# Reshaping a minibinder against a DUF1643 protein

The starting design was a helical minibinder of 73 residues, set against a DUF1643 domain-containing protein from unclassified Gammaproteobacteria. All the complexes described here were modelled by computer, so every structure and binding outcome is a prediction.

Target sequence: MEYQTQKARFSRCRKFRYTLERSWKTGNGTVLFVGLNPSTADHHEDDPTIRRCVRFARDWGFNKLIVANLFAYRATYPEELLNAQEPVGSQNDIWIQRSYRSAQLAVACWGNHGSHIDRSTHIRQQLPRLHYLKMNHSGQPAHPLFLRATATPLLWH

Starting binder: MEIEEKFDEILERLKENFEQEYGNASFAFILFLALDAISDELGIVLSEEYKERAREFLRELYIENGREEYLEQ

The binder's third helix made much of the interface. Its Ala28, Phe29 and Phe32 lay against target Pro48, Thr76, Tyr77 and Pro78, while Leu33, Ala34 and Ala37 gathered around target Phe146. Further along, binder Asp40 hydrogen-bonded to target Asn112, Asn136 and His137. From the second helix, Glu21 formed salt bridges with target Arg52 and Arg55.

Each mutant carried one or more swaps in the binder and was compared with the template, meaning the best design up to that point.

## Ala28 to Ser and Phe29 to Tyr

In the third helix, Ala28 rested on target Tyr77, and Phe29 on target Pro48 and Thr76. With both swaps, the modelled interaction got stronger, and the mutant became the template. Ser28 had no steady partner, and Tyr29 kept only Thr76. The gain may have come from elsewhere, since binder Glu16 now paired with target Arg148 and binder Gln20 hydrogen-bonded to target Arg55.

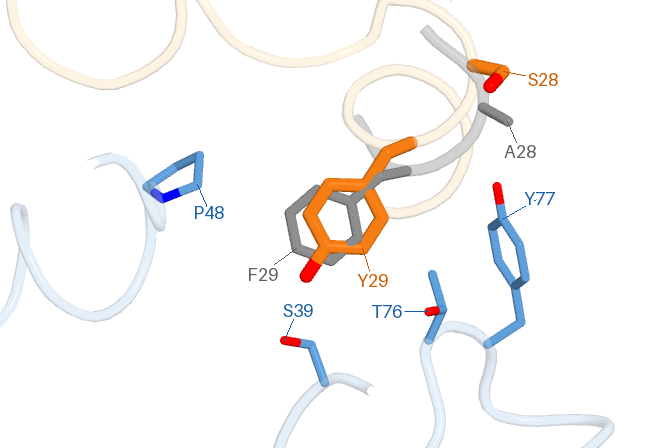
Ala28 to Ser and Phe29 to Tyr near target Pro48, Thr76 and Tyr77, with old side chains in gray, new ones in orange and target residues in blue. Throughout, dashed lines are the polar contacts of just the one model drawn; the discussion ignores those that don't recur across predictions.

## Gln20 to Asn and Tyr29 to Glu

Gln20, in the second helix, hydrogen-bonded to target Arg55, while Tyr29 leaned on target Thr76. This mutant scored below the template and was set aside. The shorter Asn20 only grazed target Arg51, and Glu29 put a negative charge near target Asp47. Lost reach and charge repulsion could each have contributed.

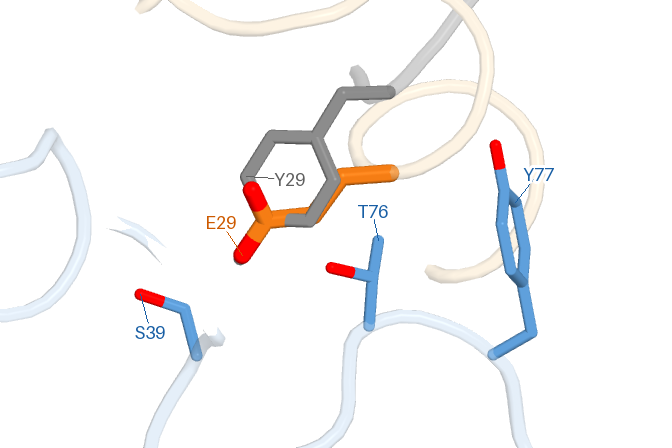
Tyr29 to Glu beside target Ser39, Thr76 and Tyr77.

## Arg13 to Leu and Phe32 to Leu

From the first helix, Arg13 hydrogen-bonded to the backbone of target Phe146 and lay against Arg148. Binder Phe32 covered target Tyr77 and Pro78. The model judged the double mutant less likely to bind, so the template stayed. No reliable pose emerged to show why, although leucine offers neither arginine's hydrogen bonds nor phenylalanine's flat face.

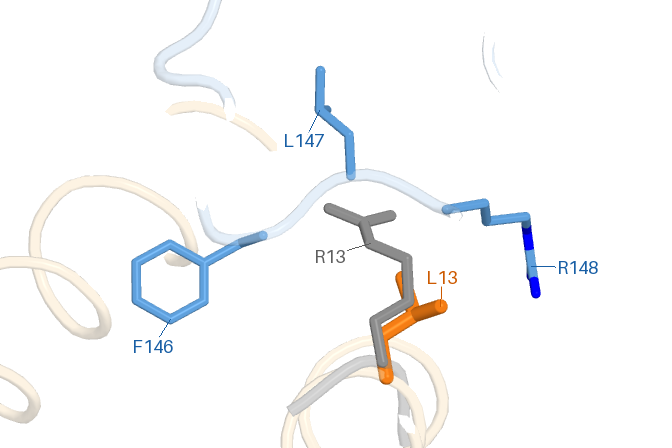
Arg13 to Leu near target Phe146, Leu147 and Arg148.

## Asn24 to Arg and Asp40 to Tyr

Asn24, in the loop before the third helix, hydrogen-bonded to target Arg51, and Asp40 to both the side chain and backbone of target Asn112. The mutant scored far below the template and was dropped. Its placement was too uncertain to read contacts from. Putting a positive charge near Arg51, or a bulky ring in a small polar site, may have been costly.

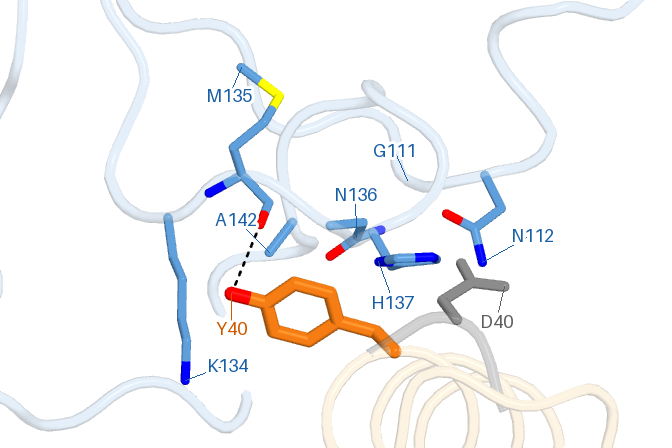
Asp40 to Tyr among target Asn112, Lys134, Asn136 and His137.

## Asn24 to Met

Here the loop's hydrogen-bonding partner for target Arg51 was swapped alone. The modelled interaction weakened, and Asn24 was kept. Met24 found no lasting contact, which suggests that the position benefits from an amide able to accept a hydrogen bond from the arginine.

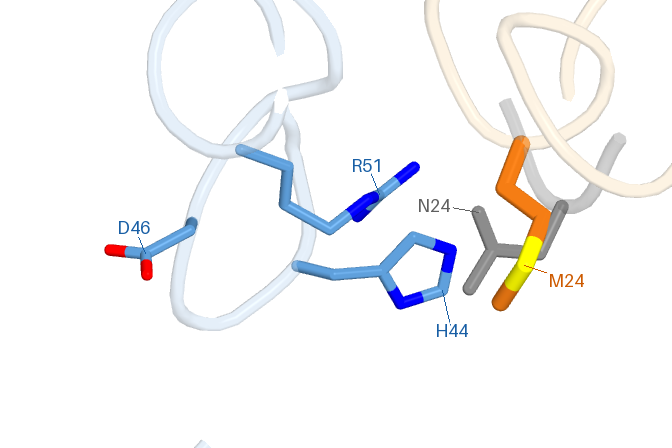
Asn24 to Met near target His44, Asp46 and Arg51.

## Ala34 to Leu

Ala34 was one of the third-helix residues surrounding target Phe146. By the model, the leucine mutant was more likely to bind, and it took over as the template. Leu34 touched the same ring, probably burying more of its hydrophobic surface than alanine's methyl group could.

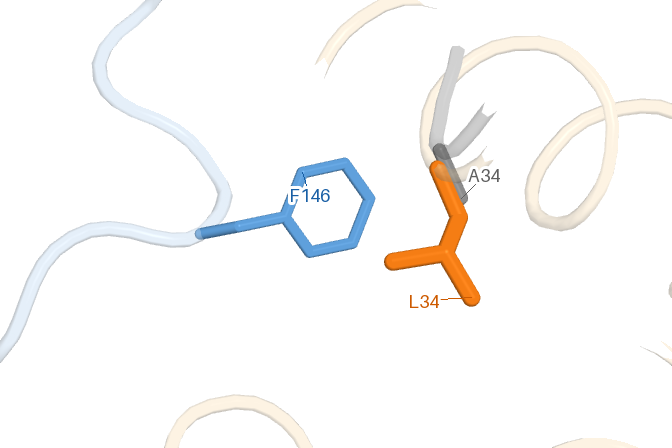
Ala34 to Leu next to target Phe146.

## Glu19 to Ala and Leu33 to Tyr

Glu19, in the second helix, had no regular contact with the target, whereas Leu33 sat on target Leu145 and Phe146. The modelled interaction became much stronger, and both swaps were carried forward. Ala19 still had no partner, but Tyr33 lay against target His143 and Leu145. The pose also shifted, bringing hydrogen bonds from binder Tyr22 to target Arg52 and from binder Tyr29 to target Asn37. The larger ring plausibly reseated the helix, though the swaps were not tested separately.

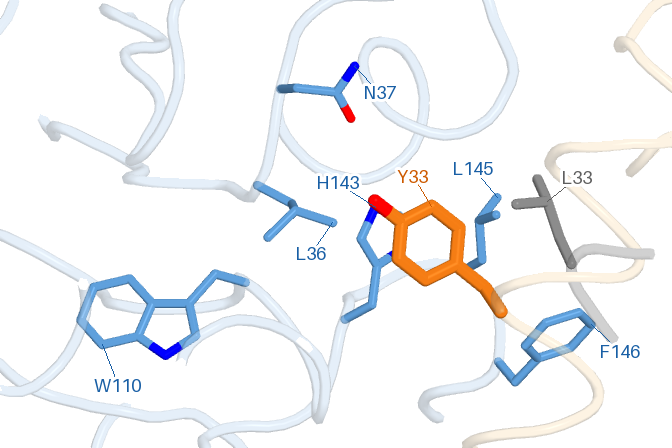
Leu33 to Tyr among target Leu36, Trp110, His143, Leu145 and Phe146.

## Phe18 to His

Phe18 belonged to the second helix and had no consistent contact with the target. This single swap scored far below the template and was discarded. His18 made no steady contact either, yet binder Tyr22 lost its hydrogen bonds to target Arg52 and Leu145, and binder Ile30 came off Leu145. Phe18 may support the binder's own packing, a job less suited to the smaller, more polar histidine.

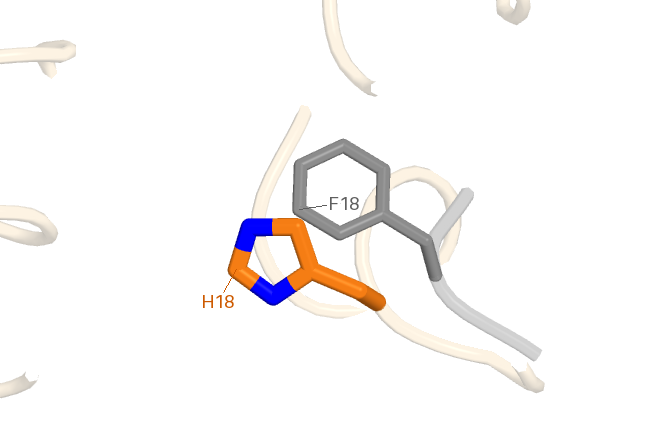
Phe18 to His, with no target residue close enough to be drawn.

## Glu21 to Asp and Gly23 to Lys

Glu21 formed a salt bridge with target Arg52, and its backbone hydrogen-bonded to Arg51. Gly23, in the adjoining loop, had no stable partner. The model rated this mutant much less likely to bind, and the template stood.

Asp21 still made salt bridges, to target Arg52 and Arg55, and Lys23 stayed unengaged. However, the pose moved, and binder Tyr29 lost its hydrogen bonds to target Asn37 and Ala75. A shorter acid may have pulled the binder out of position, or the loop may have needed glycine's flexibility.

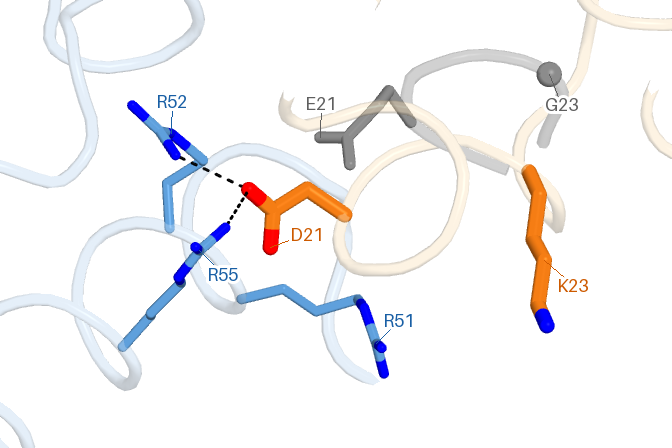
Glu21 to Asp and Gly23 to Lys near target Arg51, Arg52 and Arg55.

## Ala25 to Gly, Asp36 to Glu and Gly43 to Asn

Asp36, in the third helix, hydrogen-bonded to target Asn112. In the loops at either end, Ala25 rested on target Pro48, and Gly43 brushed target His137. Together the swaps scored above the template, giving a new one. Glu36 held on to the backbone of Asn112 and also reached target Gly111. Asn43 settled against His137, while Gly25 only skimmed Pro48, which binder Ile30 now contacted. The added reach may have helped, but no single swap can be credited.

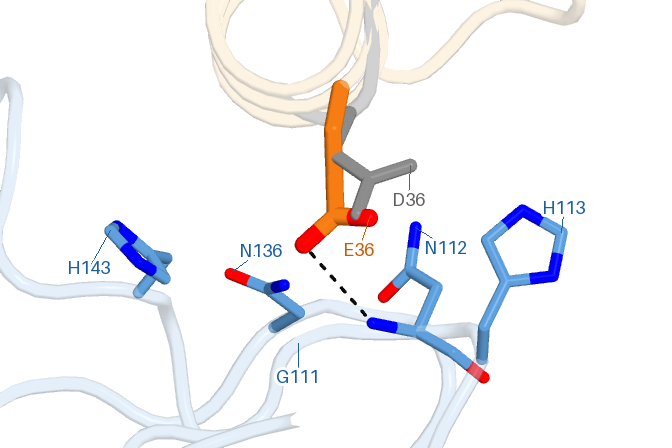
Asp36 to Glu near target Gly111, Asn112 and Asn136.

## Tyr33 to Leu and Tyr70 to Ile

Tyr33 lay across target His143, Leu145 and Phe146, while Tyr70, in the fifth helix, just reached target His43. The modelled interaction was far weaker, so neither swap was retained. Leu33 touched the same residues as the tyrosine and Ile70 had no steady contact, but binder Tyr22 lost its hydrogen bonds to target Arg52 and Leu145. This fits the idea that a ring at position 33 sets the pose, although Ile70 may share the blame.

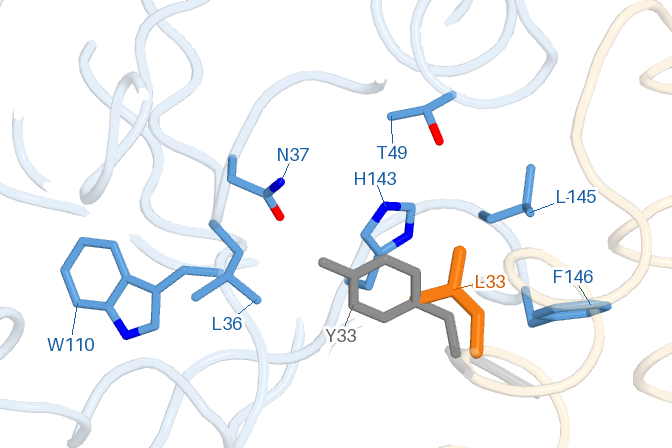
Tyr33 to Leu facing target His143, Leu145 and Phe146.

## Tyr33 to Pro and Glu72 to Trp

This mutant changed the same ring on the His143 to Phe146 patch, along with Glu72, whose backbone hydrogen-bonded to target Tyr77. It scored well below the template and went no further. Pro33 lost target Leu145, Trp72 found no lasting partner, and binder Tyr29 gave up its bonds to target Asn37 and Ala75. Proline lacks both an aromatic ring and a backbone NH, so it may have distorted the helix as well as covering less surface.

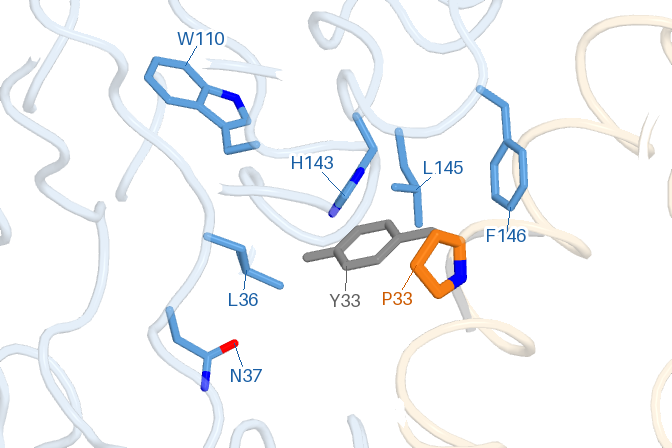
Tyr33 to Pro beside target His143, Leu145 and Phe146.

## Glu21 to Pro

In the template, Glu21 paired with target Arg52 and Arg55 and bonded through its backbone to Arg51. Proline made binding much less likely, by the model, and the glutamate stayed. Pro21 kept the Arg51 bond but could form no salt bridges, and neighbouring Tyr22 lost hold of target Arg52 and Leu145. Both the missing charge and a strained second helix probably mattered.

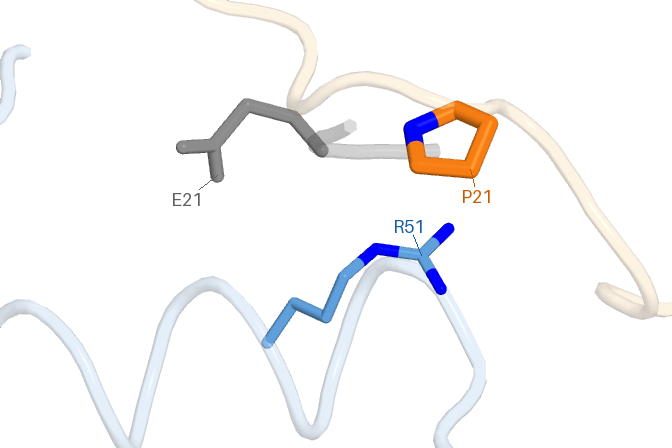
Glu21 to Pro near target Arg51, with the old binder laid onto the new pose.

## Gln73 to Met

The binder's C-terminal residue, Gln73, made glancing contact with target Ala41 and Tyr77. The mutant scored about level with the template, which was retained. Met73 packed against Ala41, but a contact from a presumably mobile chain end seemed to add little.

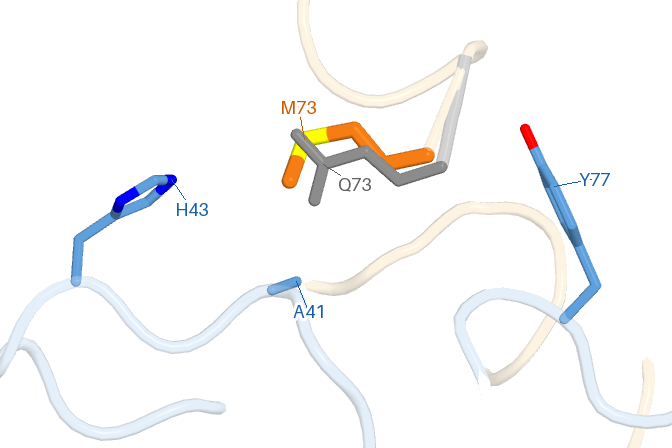
Gln73 to Met near target Ala41, His43 and Tyr77.

## Tyr33 to Phe

This swap removed only the hydroxyl from the ring lying on target His143, Leu145 and Phe146. The modelled interaction was essentially unchanged, and Tyr33 remained. Phe33 packed against target Leu36, His143 and Leu145. Set beside the leucine and proline mutants, this suggested that the aromatic ring mattered and the hydroxyl was dispensable.

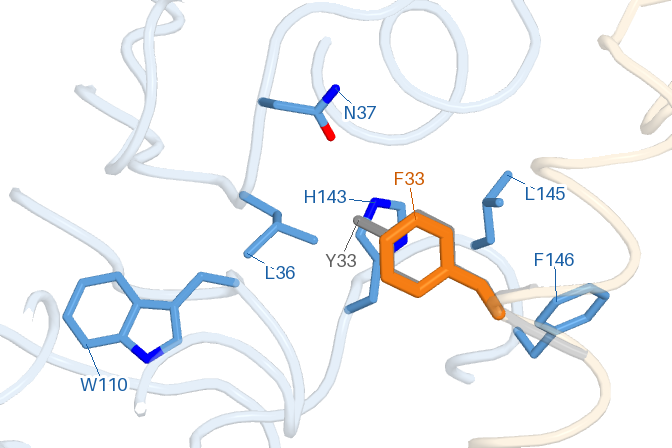
Tyr33 to Phe among target Leu36, His143, Leu145 and Phe146.

## Tyr22 to Ile and Asn24 to Gly

Tyr22 lay on target Leu145 and Phe146 and hydrogen-bonded to Arg52 and the Leu145 backbone. Asn24 bonded to target Arg51 and the Asp46 backbone. The mutant fell below the template in predicted binding and was left behind. Ile22 and Gly24 made only faint contacts around Arg51. Neither has a polar side chain, and new contacts from binder Asn17 to target Phe146 and Leu147 apparently could not replace the lost bonds.

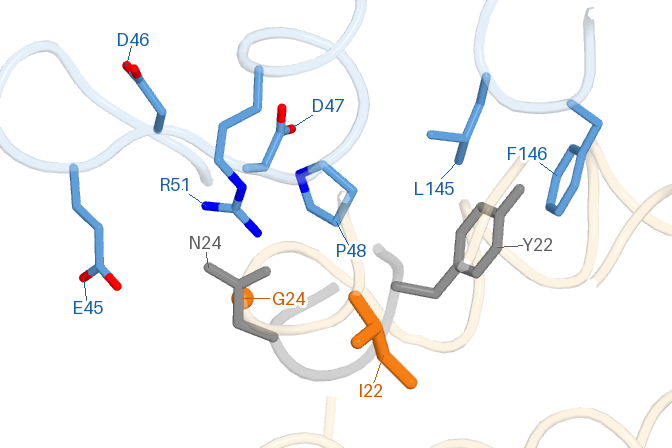
Tyr22 to Ile and Asn24 to Gly near target Asp46, Arg51, Leu145 and Phe146.

## Phe32 to Tyr, Asn43 to Ser and Gln73 to Ala

Phe32 nestled among target Leu36, Pro78 and His113. Asn43 rested on target His137, and Gln73 grazed target Ala41 and Tyr77. The modelled interaction weakened sharply, leaving the template in place. Tyr32 and Ser43 gained hydrogen bonds to His113 and His137 respectively, and Ala73 brushed target Thr76. But position 32 lost Leu36, and binder Tyr29 lost target Asn37, Ala75 and Tyr77. The added hydroxyl may have nudged the helix aside, though the other swaps leave the cause uncertain.

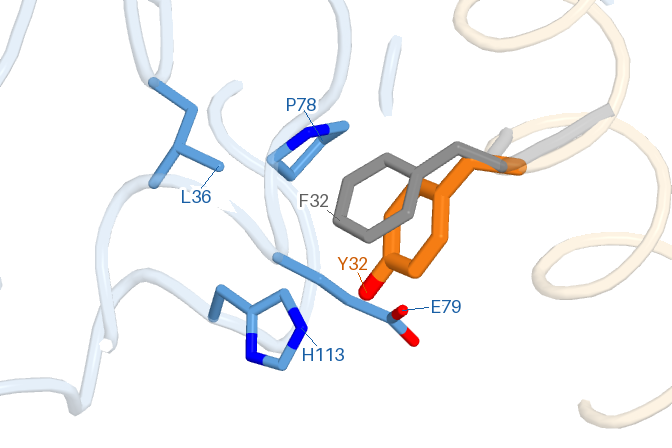
Phe32 to Tyr among target Leu36, Pro78 and His113.

## Glu21 to Arg, Tyr29 to Glu and Glu36 to Trp

Glu21 paired with target Arg52 and Arg55, and Glu36 lay along target Gly111 and Asn112. Tyr29 hydrogen-bonded to target Asn37 and Ala75 while packing against Ser39, Tyr77 and Pro78. This mutant scored far below the template and was not kept. The model could not place it with confidence. Facing arginines with an arginine, trading a well-packed ring for an acid and crowding a polar site were all plausible causes.

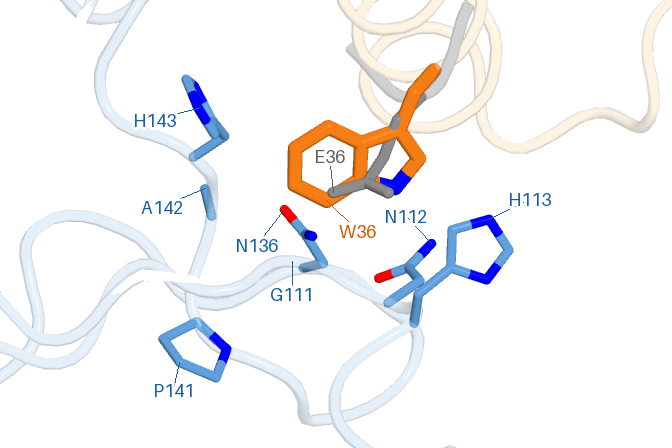
Glu36 to Trp near target Gly111, Asn112, Asn136 and His143.

## The resulting design

The best design carried Glu19 to Ala, Ala25 to Gly, Ala28 to Ser, Phe29 to Tyr, Leu33 to Tyr, Ala34 to Leu, Asp36 to Glu and Gly43 to Asn. Its modelled interaction was much stronger than that of the starting design, and its interface was predicted with confidence.

Final binder: MEIEEKFDEILERLKENFAQEYGNGSFSYILFYLLEAISDELNIVLSEEYKERAREFLRELYIENGREEYLEQ

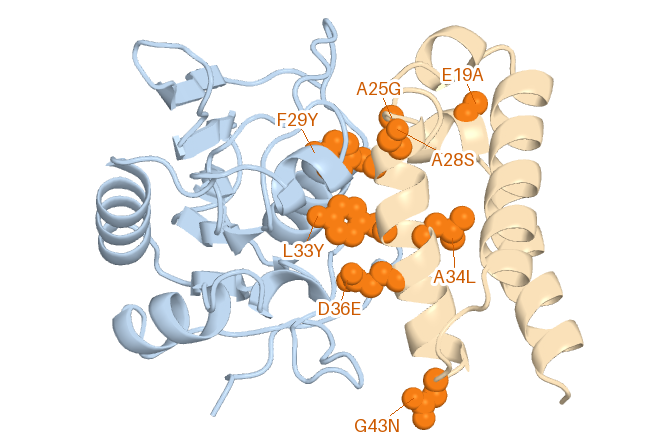
The whole final complex, with the target in pale blue, the binder in pale orange and the side chains that differ from the start as orange spheres.

## What this target wants from a binder

The predictions favor a helix that lays hydrophobic side chains over target His143, Leu145 and Phe146, with an aromatic ring (Tyr or Phe) at binder position 33 and leucine at 34. On the patch around target Pro78, they favor Tyr29 and Phe32, though swaps at these positions were always accompanied by others.

Polar contacts frame this core. The model preferred binder Glu21, Tyr22 and Asn24 facing target Arg51, Arg52 and Arg55, and acids at 36 and 40 beside target Asn112 and Lys134. Binder Phe18 appears worth keeping despite having no steady target contact.

The predictions argue against proline in the interface helices, an acid near target Asp47, positive charge facing the arginines, and bulky rings at 36 or 40, although most of these were tested in combination. A new contact was no guarantee of progress: several mutants gained one and still scored lower, often as binder Tyr22 or Tyr29 lost its hydrogen bonds.